# Nanobody designs against a Dethiosulfovibrio dinitrogenase iron-molybdenum cofactor biosynthesis protein

Target sequence: MKIAFPVENGLICPHFGHAPEFVFVEIKDGVQGKRETETPPKHEPGVLPRWLKENGTDVLVSGGLGSRASEILVSQGIQVITGVTGPIDQAIAKLIDGELKGTGSLCSHDHGDCDH

Starting nanobody, numbered sequentially like the target: QVQLQESGGGLVQAGGSLRLSCAASGRTDHLNSMGWFRQAPGKEREFVAAIILLKGSTKYVDSVKGRFTISRDNSKNTVYLEMNSLKPEDTAVYYCGAALPGSGGGYEPSEYAYWGQGTQVTVSS

A model of the two together, with the target as the first chain:
């Protein structure tokens, strides 16, 4: 399982489309594997969801996400968890233990914060 | 997206054993957990047991600890509930559920996105 996090200063970014970096973490049999940090492409309609798919992303964990971006990600087979804050290591530990809970929050704005 | 099929229910005398199976099909590759819930007539659906698919850890309601065992096959597409030392109060419809990541700890019915049709377990005295 490969998990993507939009990240700023080691924290899960509240704005999917504004994140300066994405961290990709592989998890197998409850064990954390390879971790990679990537700079995302420029934020244009549909670009980030396709980029996440091309990186082999299975799950996206974010603070915020637009409803349109969410629809695109789900249509590509990417599971989406929103309303998650704090350090990525805390979220990873909770995910492995099956206890991670997102609020399911979606943004209504189109530019920079949310939906395309 | 995910279909769940329970089997293995039936009639058994108190002190007896049954093994329930839940086969998952469809998009099963990113499930968080699979669990068993039960519903007796006039009661709410209650948690029985769950397995966390990433880690393989298990959870049980206190009333079944030491009597019931949840497990999965090597494919991780089938989950079992081995029920031993059955009591009349275990009589219920048993439902298999599957939860997506980010839904919570797996103890509440509201955390499960997919459900099977249920299988009746009847324990006679």
């Amino acid at each position: 399982m490969k998990i993507a996090f939009p990240v700023e200063n080691g924290l899960i970014c509240p704005h999917f489309g504004h994140a300066p970096e994405f961290v990709f973490v592989e998890i197998k049999d409850g064990v954390q594997g390879k971790r990679e940090t990537e700079t995302p492409p420029k934020h244009e309609p549909g670009v980030l969801p396709r980029w996440l798919k091309e990186n082999g992303t299975d799950v996206l964990v974010s603070g915020g996400l637009g409803s349109r971006a969410s629809e695109i990600l789900v249509s590509q087979g990417i599971q989406v968890i929103t309303g998650v804050t704090g350090p990525i290591d805390q979220a990873i530990a909770k995910l492995i233990d099956g206890e991670l809970k997102g609020t399911g929050s979606l943004c209504s704005h189109d530019h920079g914060d949310c939906d395309h | 997206q995910v279909q769940l099929q329970e089997s293995g229910g039936g009639l058994v005398q108190a002190g007896g054993s049954l093994r329930l199976s839940c086969a998952a099909s469809g998009r099963t590759d990113h499930l968080n957990s699979m669990g068993w819930f039960r519903q007796a007539p006039g009661k709410e659906r209650e948690f029985v047991a769950a397995i966390i698919l990433l880690k393989g850890s298990t959870k049980y309601v206190d009333s079944v600890k030491g009597r019931f065992t949840i497990s999965r096959d090597n494919s991780k597409n089938t989950v079992y509930l081995e029920m031993n030392s059955l009591k009349p109060e275990d009589t219920a419809v048993y439902y298999c559920g599957a939860a997506l990541p980010g839904s919570g700890g797996g103890y509440e019915p509201s955390e499960y996105a997919y459900w099977g049709q249920g299988t009746q377990v009847t324990v006679s005295s």

All structures and effects on binding here were computed, not measured, and reflect how a structure prediction model judged each interface.

## 1. L31→H + G104→K

Binder L31, in CDR1, had no stable contact, while G104, in CDR3, grazed the target's G98–K101 loop. The calculation strongly disfavored the pair, and the model could not place the binder with confidence. Lysine may have been crowded against the loop or repelled by target K101, but the histidine could also have been responsible.

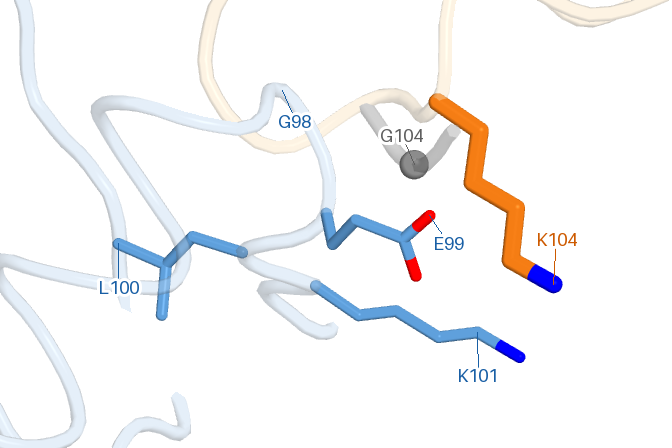
Binder G104→K beside target G98, E99, L100 and K101, with the old side chain in gray, the new one in orange and target residues in blue. The close-ups each come from a single predicted structure, whose polar contacts are dashed; the text follows the consensus of the predictions, so the two can differ.

## 2. L100→I + G105→K

Within CDR3, binder L100 lightly touched target Q79, and G105 brushed target G98 and E99. Predicted affinity was lower than for the starting design, and no reliable pose emerged. Branching next to the backbone and replacing a flexible glycine could each have disturbed CDR3.

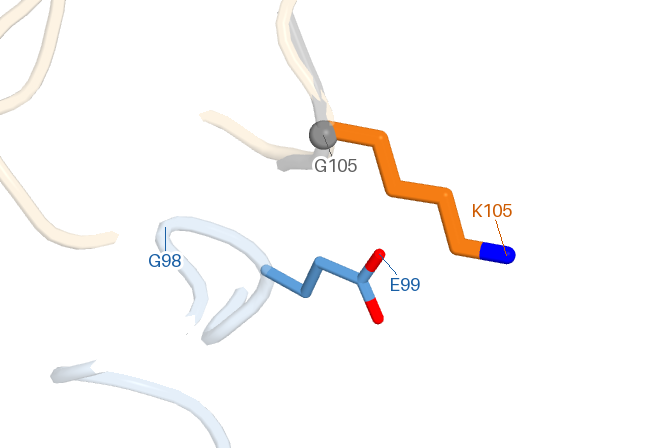
Binder G105→K near target G98 and E99.

## 3. G104→L

Binder G104, which skimmed the target's G98–K101 loop, was swapped alone. The result was a predicted loss, with an uncertain binding mode. Since leucine is uncharged, bulk or the loss of glycine's flexibility probably mattered, and design 1 need not have been a matter of charge.

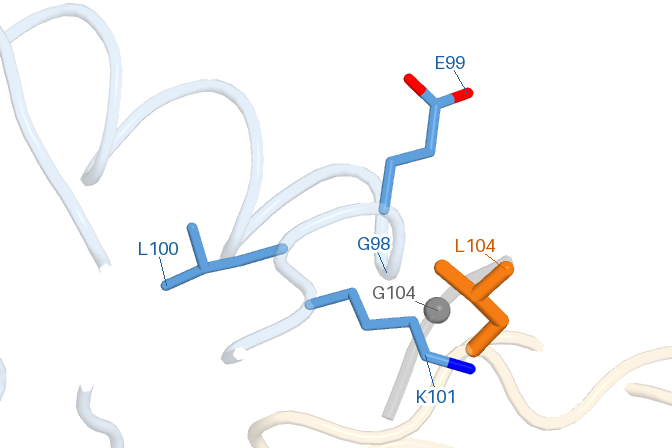
Binder G104→L beside target G98, E99, L100 and K101.

## 4. L53→G + P109→V

Neither binder L53, in CDR2, nor P109, in CDR3, had a lasting contact with the target. The design scored about level with the start, which was retained.

G53 lay lightly against target L95–G98, at the end of a helix, and V109 stayed off the interface. Binder L54 gained packing with target I27 and a backbone hydrogen bond with target I96, while binder N32 bonded to the backbone of target G98. CDR2 seemed to settle closer without a net benefit.

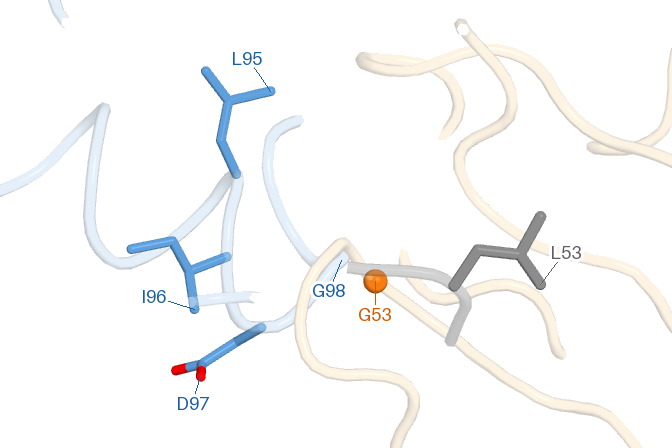
Binder L53→G near target L95, I96, D97 and G98, with the old binder overlaid on the new pose.

## 5. L54→Y + L100→I

Binder L54 rested on the hydrophobic side chains of target M1, L95 and I96, and shared a backbone hydrogen bond with target G30. Binder L100 only grazed target Q79. By the model, this design was far less likely to bind and had no dependable pose. Tyrosine may have been too large for the site, although L100→I had also been part of the loss in design 2.

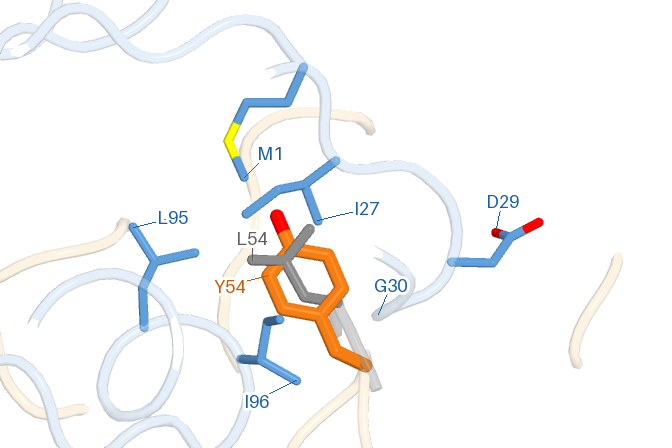
Binder L54→Y among target M1, I27, D29, G30, L95 and I96.

## 6. L31→F + G102→Y

Binder L31 made no consistent contact, whereas binder G102, in CDR3, was hydrogen-bonded backbone to backbone with the target's own G102. The pair brought a large predicted loss and left the placement unresolved. Such a close backbone approach may leave no room for a ring, though the phenylalanine's share is unknown.

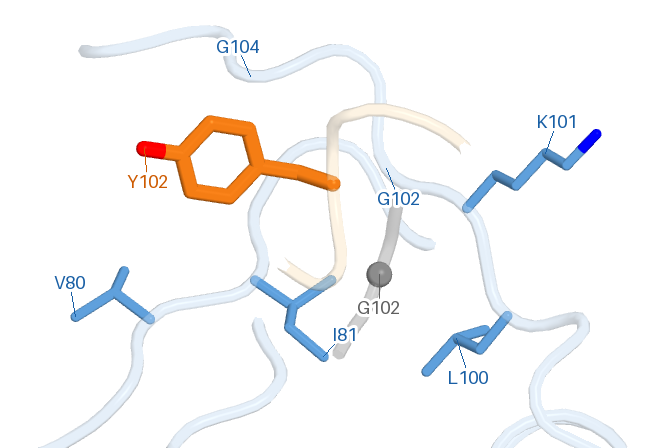
Binder G102→Y near target V80, I81, L100, K101 and G102.

## 7. P109→V

Binder P109, which lay off the interface, was swapped on its own. Predicted affinity hardly moved, and the swap was not kept. Valine made no stable contact either, and binder H30 lost its packing with target Q79. Position 109 appeared to matter little to recognition.

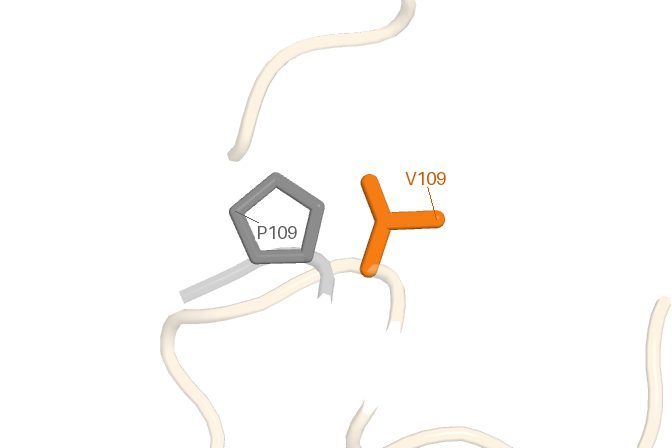
Binder P109→V, with no target residue close enough to draw.

## 8. L53→G

Binder L53, with no regular target contact, was also swapped alone. The calculation found little to choose between this design and the start, which remained the best design so far.

G53 again brushed target L95–G98. Binder L54 reached target I27, and both L54 and K55 formed backbone hydrogen bonds with target I96. Removing the side chain probably let CDR2 approach the helix, but extra contacts alone did not make a predicted gain.

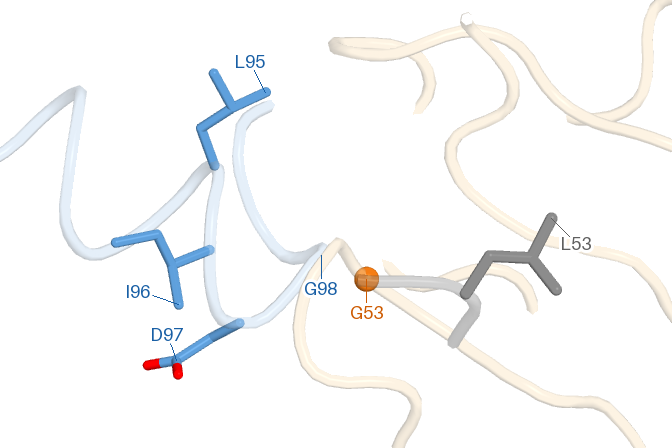
Binder L53→G beside target L95, I96, D97 and G98, with the old binder superimposed on the new pose.

## 9. K55→S + P101→D

Binder K55, in CDR2, lay against target I96 and formed a salt bridge with target D97. Binder P101, in CDR3, leaned on target Q79. There was no clear predicted gain or loss, and neither swap was kept.

The pose shifted. S55 hydrogen-bonded with the backbones of target D29, G30 and I96, and both it and binder S57 packed against I96. D101 only grazed target K101, and binder R27 and H30 lost their hydrogen bonds to target G77 and D58, respectively. New CDR2 contacts may have offset the loss of these bonds and the salt bridge.

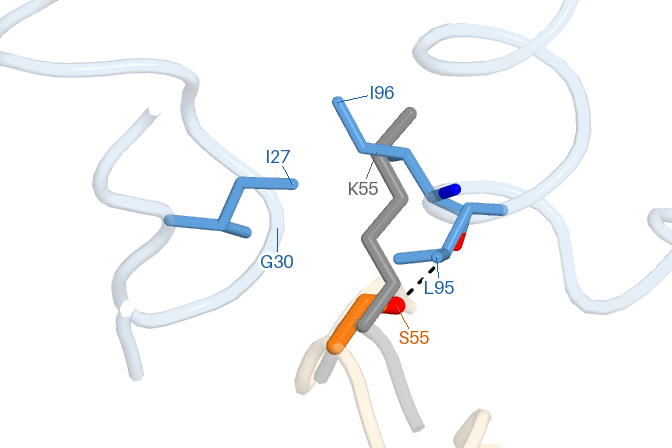
Binder K55→S near target I27, G30, L95 and I96, with the old binder overlaid on the new pose.

## 10. P101→F + G104→S

Binder P101 contacted target Q79, and binder G104 skimmed the target's G98–K101 loop. The design was roughly equal to the start by the score and was not adopted.

F101 reached target M1 and L95, and its backbone hydrogen-bonded to target Q79. S104 lightly touched target G98 and E99. Binder L54 gained target I27, while binder H30 left target D58 for the backbone of G77. Serine seemed to fit where larger residues had not, though a small cost there could have masked a benefit from phenylalanine.

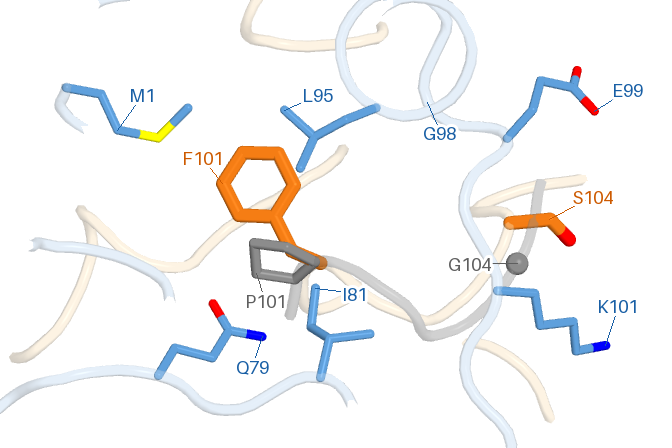
Binder P101→F + G104→S near target M1, Q79, I81, L95, G98, E99 and K101.

## 11. I52→L + S103→D

Binder I52, in CDR2, sat against target G98, and binder S103, in CDR3, brushed target L100 and K101. The model rated the pair less likely to bind and settled on no trustworthy pose. Leucine may have fitted G98 less well, or aspartate may have been repelled by nearby target E99 despite the adjacent lysine.

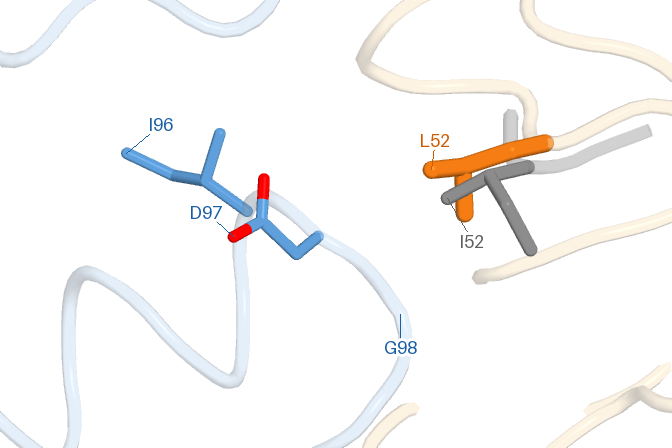
Binder I52→L beside target I96, D97 and G98.

## 12. P101→T + G102→Y

Binder P101 rested against target Q79, and binder G102 paired with the backbone of target G102. Predicted affinity was much lower, and the pose was uncertain. G102→Y had now accompanied a large loss with different partner swaps, making it the likelier cause, although it was not isolated.

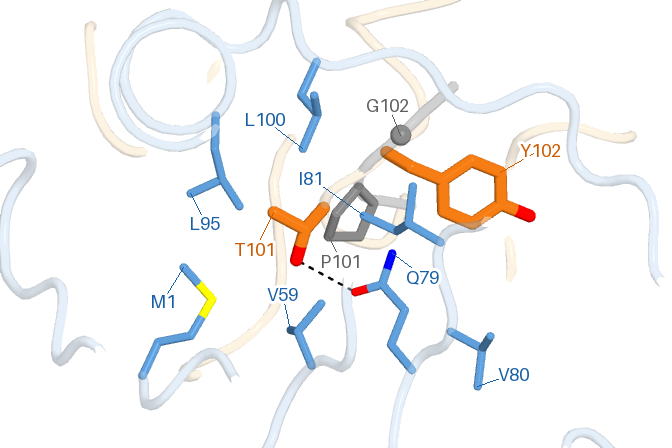
Binder P101→T + G102→Y near target M1, V59, Q79, V80, I81, L95 and L100.

## 13. L54→T

Binder L54 covered target M1, L95 and I96 and bonded to the backbone of target G30. The swap left predicted affinity essentially unchanged, so leucine stayed.

T54 gave up the hydrophobic packing, lying against target G30 and hydrogen-bonding to the backbone of target I96. Binder N32 bonded to target G98, binder K55 packed against target D97, and binder E111 formed a salt bridge with target K101. These additions plausibly compensated, so position 54 did not strictly need a hydrophobic residue.

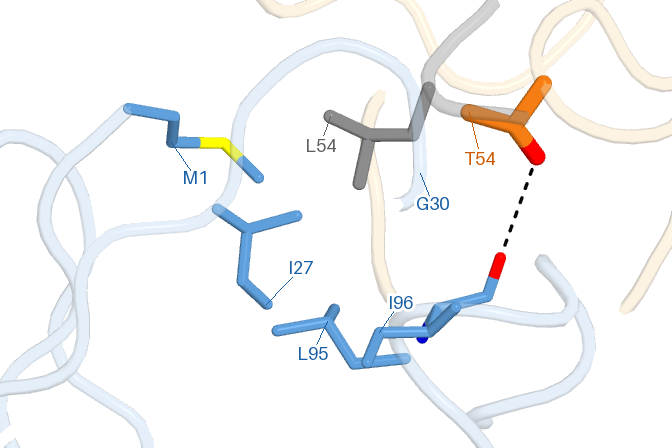
Binder L54→T among target M1, I27, G30, L95 and I96.

## 14. P101→L

Binder P101, whose only partner was target Q79, was swapped alone. The calculation strongly favored this design, and it became the best design so far.

L101 packed against target M1 and L95, and its backbone hydrogen-bonded to target Q79. Binder N32 gained a bond to the backbone of target G98, while binder H30 let go of target D58. Leucine probably covered hydrophobic surface that proline could not reach, and it also supplied the backbone NH that proline lacks. Phenylalanine had made the same contacts without a gain in design 10, so either leucine fitted better or G104→S had held that design back.

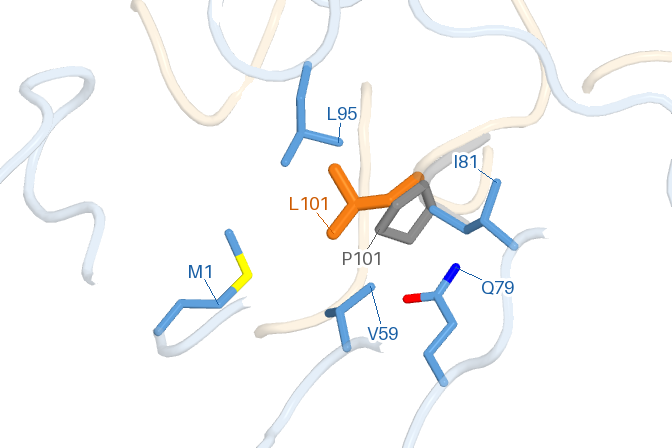
Binder P101→L among target M1, V59, Q79, I81 and L95.

## 15. L100→Y + G105→K

In the design carrying L101, binder L100 grazed target Q79, and binder G105 lightly touched target G98 and E99. The pair was inferior by the score and was dropped.

Y100 still only brushed Q79. K105 lay against target E99 without forming a salt bridge, and binder H30 regained packing with target D58. These contacts did not explain the loss. G105→K had also been in design 2, hinting that CDR3 benefits from glycine there.

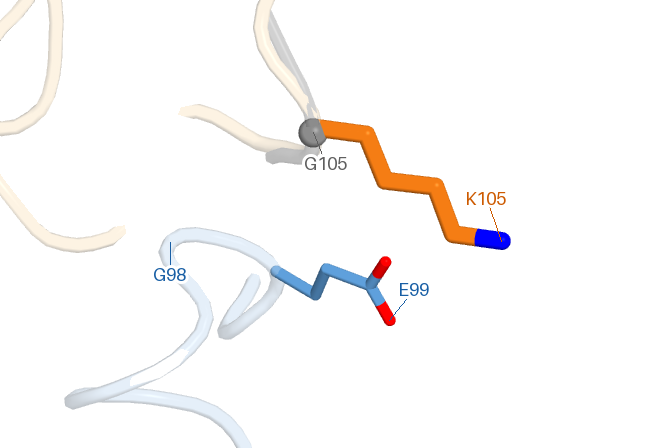
Binder G105→K beside target G98 and E99.

## 16. N32→L + G102→D

Binder N32, in CDR1, rested on target G98 and hydrogen-bonded to its backbone. Binder G102 held its backbone bond to target G102. A large predicted loss followed, with no credible pose. Leucine's side chain cannot make asparagine's hydrogen bond, and aspartate may have crowded the backbone pairing, as suspected for tyrosine. Either could have been enough.

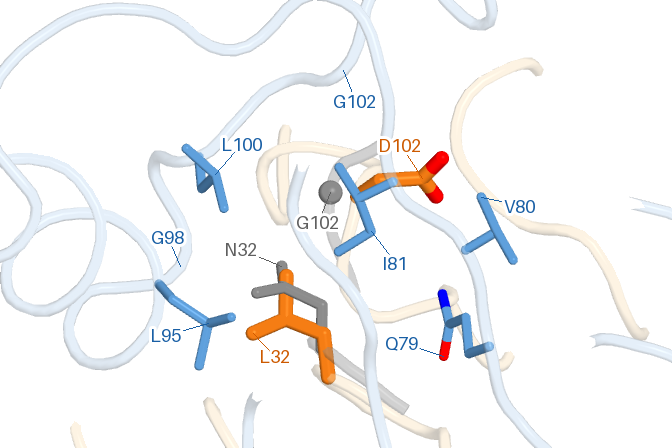
Binder N32→L + G102→D near target Q79, V80, I81, L95, G98, L100 and G102.

## 17. M34→I + L53→G

Neither binder M34, in CDR1, nor L53, in CDR2, was in sustained contact with the target. Predicted affinity was higher than with P101→L alone, and both swaps were kept.

I34 stayed off the interface, and G53 brushed target L95–G98. Binder L54 added packing with target I27 and backbone hydrogen bonds with target L95 and I96. Salt bridges from binder K59 to target E99 and from binder K76 to target D29 were lost. Because L53→G had been neutral in the starting design, the gain may have depended on L101, on I34 supporting the loops from within, or on both.

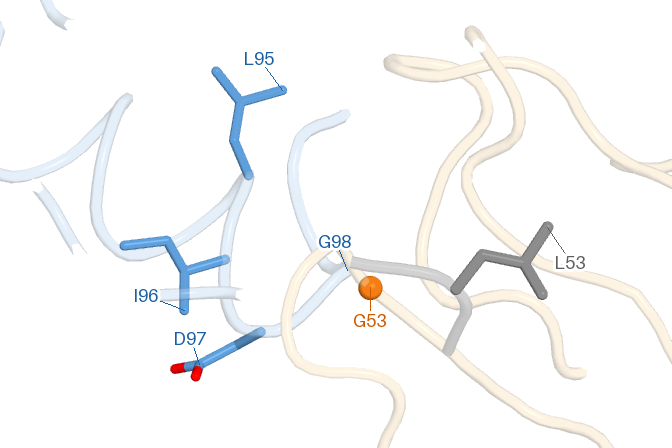
Binder L53→G near target L95, I96, D97 and G98, with the old binder superimposed on the new pose.

## What the predictions favor against this target

The best design overall carried M34→I + L53→G + P101→L. It was far superior to the start by the score, and its interface was predicted with confidence.

Final sequence: QVQLQESGGGLVQAGGSLRLSCAASGRTDHLNSIGWFRQAPGKEREFVAAIIGLKGSTKYVDSVKGRFTISRDNSKNTVYLEMNSLKPEDTAVYYCGAALLGSGGGYEPSEYAYWGQGTQVTVSS

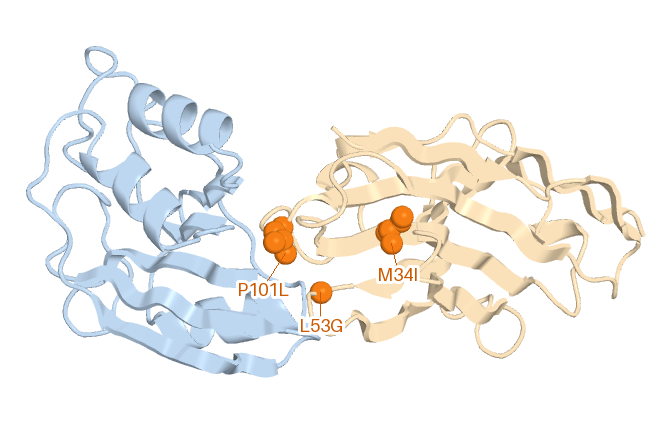
The final complex, with the target in pale blue, the binder in pale orange and side chains that differ from the start as orange spheres.

The predictions favor covering the hydrophobic patch formed by target M1, I27, L95 and I96. Leucine at binder 101 was the clearest gain, reaching M1 and L95 while bonding through its backbone to Q79. Leucine at binder 54 covered the patch from CDR2, although threonine was tolerated. Glycine at binder 53 appeared to let that loop meet the helix backbone, but came with a gain only alongside I34 and L101.

Along the target's G98–G102 loop, the predictions favor a close backbone fit. Binder N32 hydrogen-bonded to target G98 and binder I52 rested against it, while binder G102 and G104 paired with the backbones of target G102 and L100, respectively. At the edges, binder R27 bonded to target G77, binder H30 lay against target Q79, and binder K55 kept its salt bridge with target D97. The salt bridges to target D29 and E99 appeared dispensable.

The calculations argue chiefly against bulk in CDR3's glycine-rich stretch, where binder 102 and 105 are safest as glycine and 104 as glycine or perhaps serine. Tyrosine at binder 54 and the swaps tried at binder 31, 32, 52, 100 and 103 also warrant caution. Of all these, only G104→L was disfavored in isolation, so the other warnings rest on paired swaps.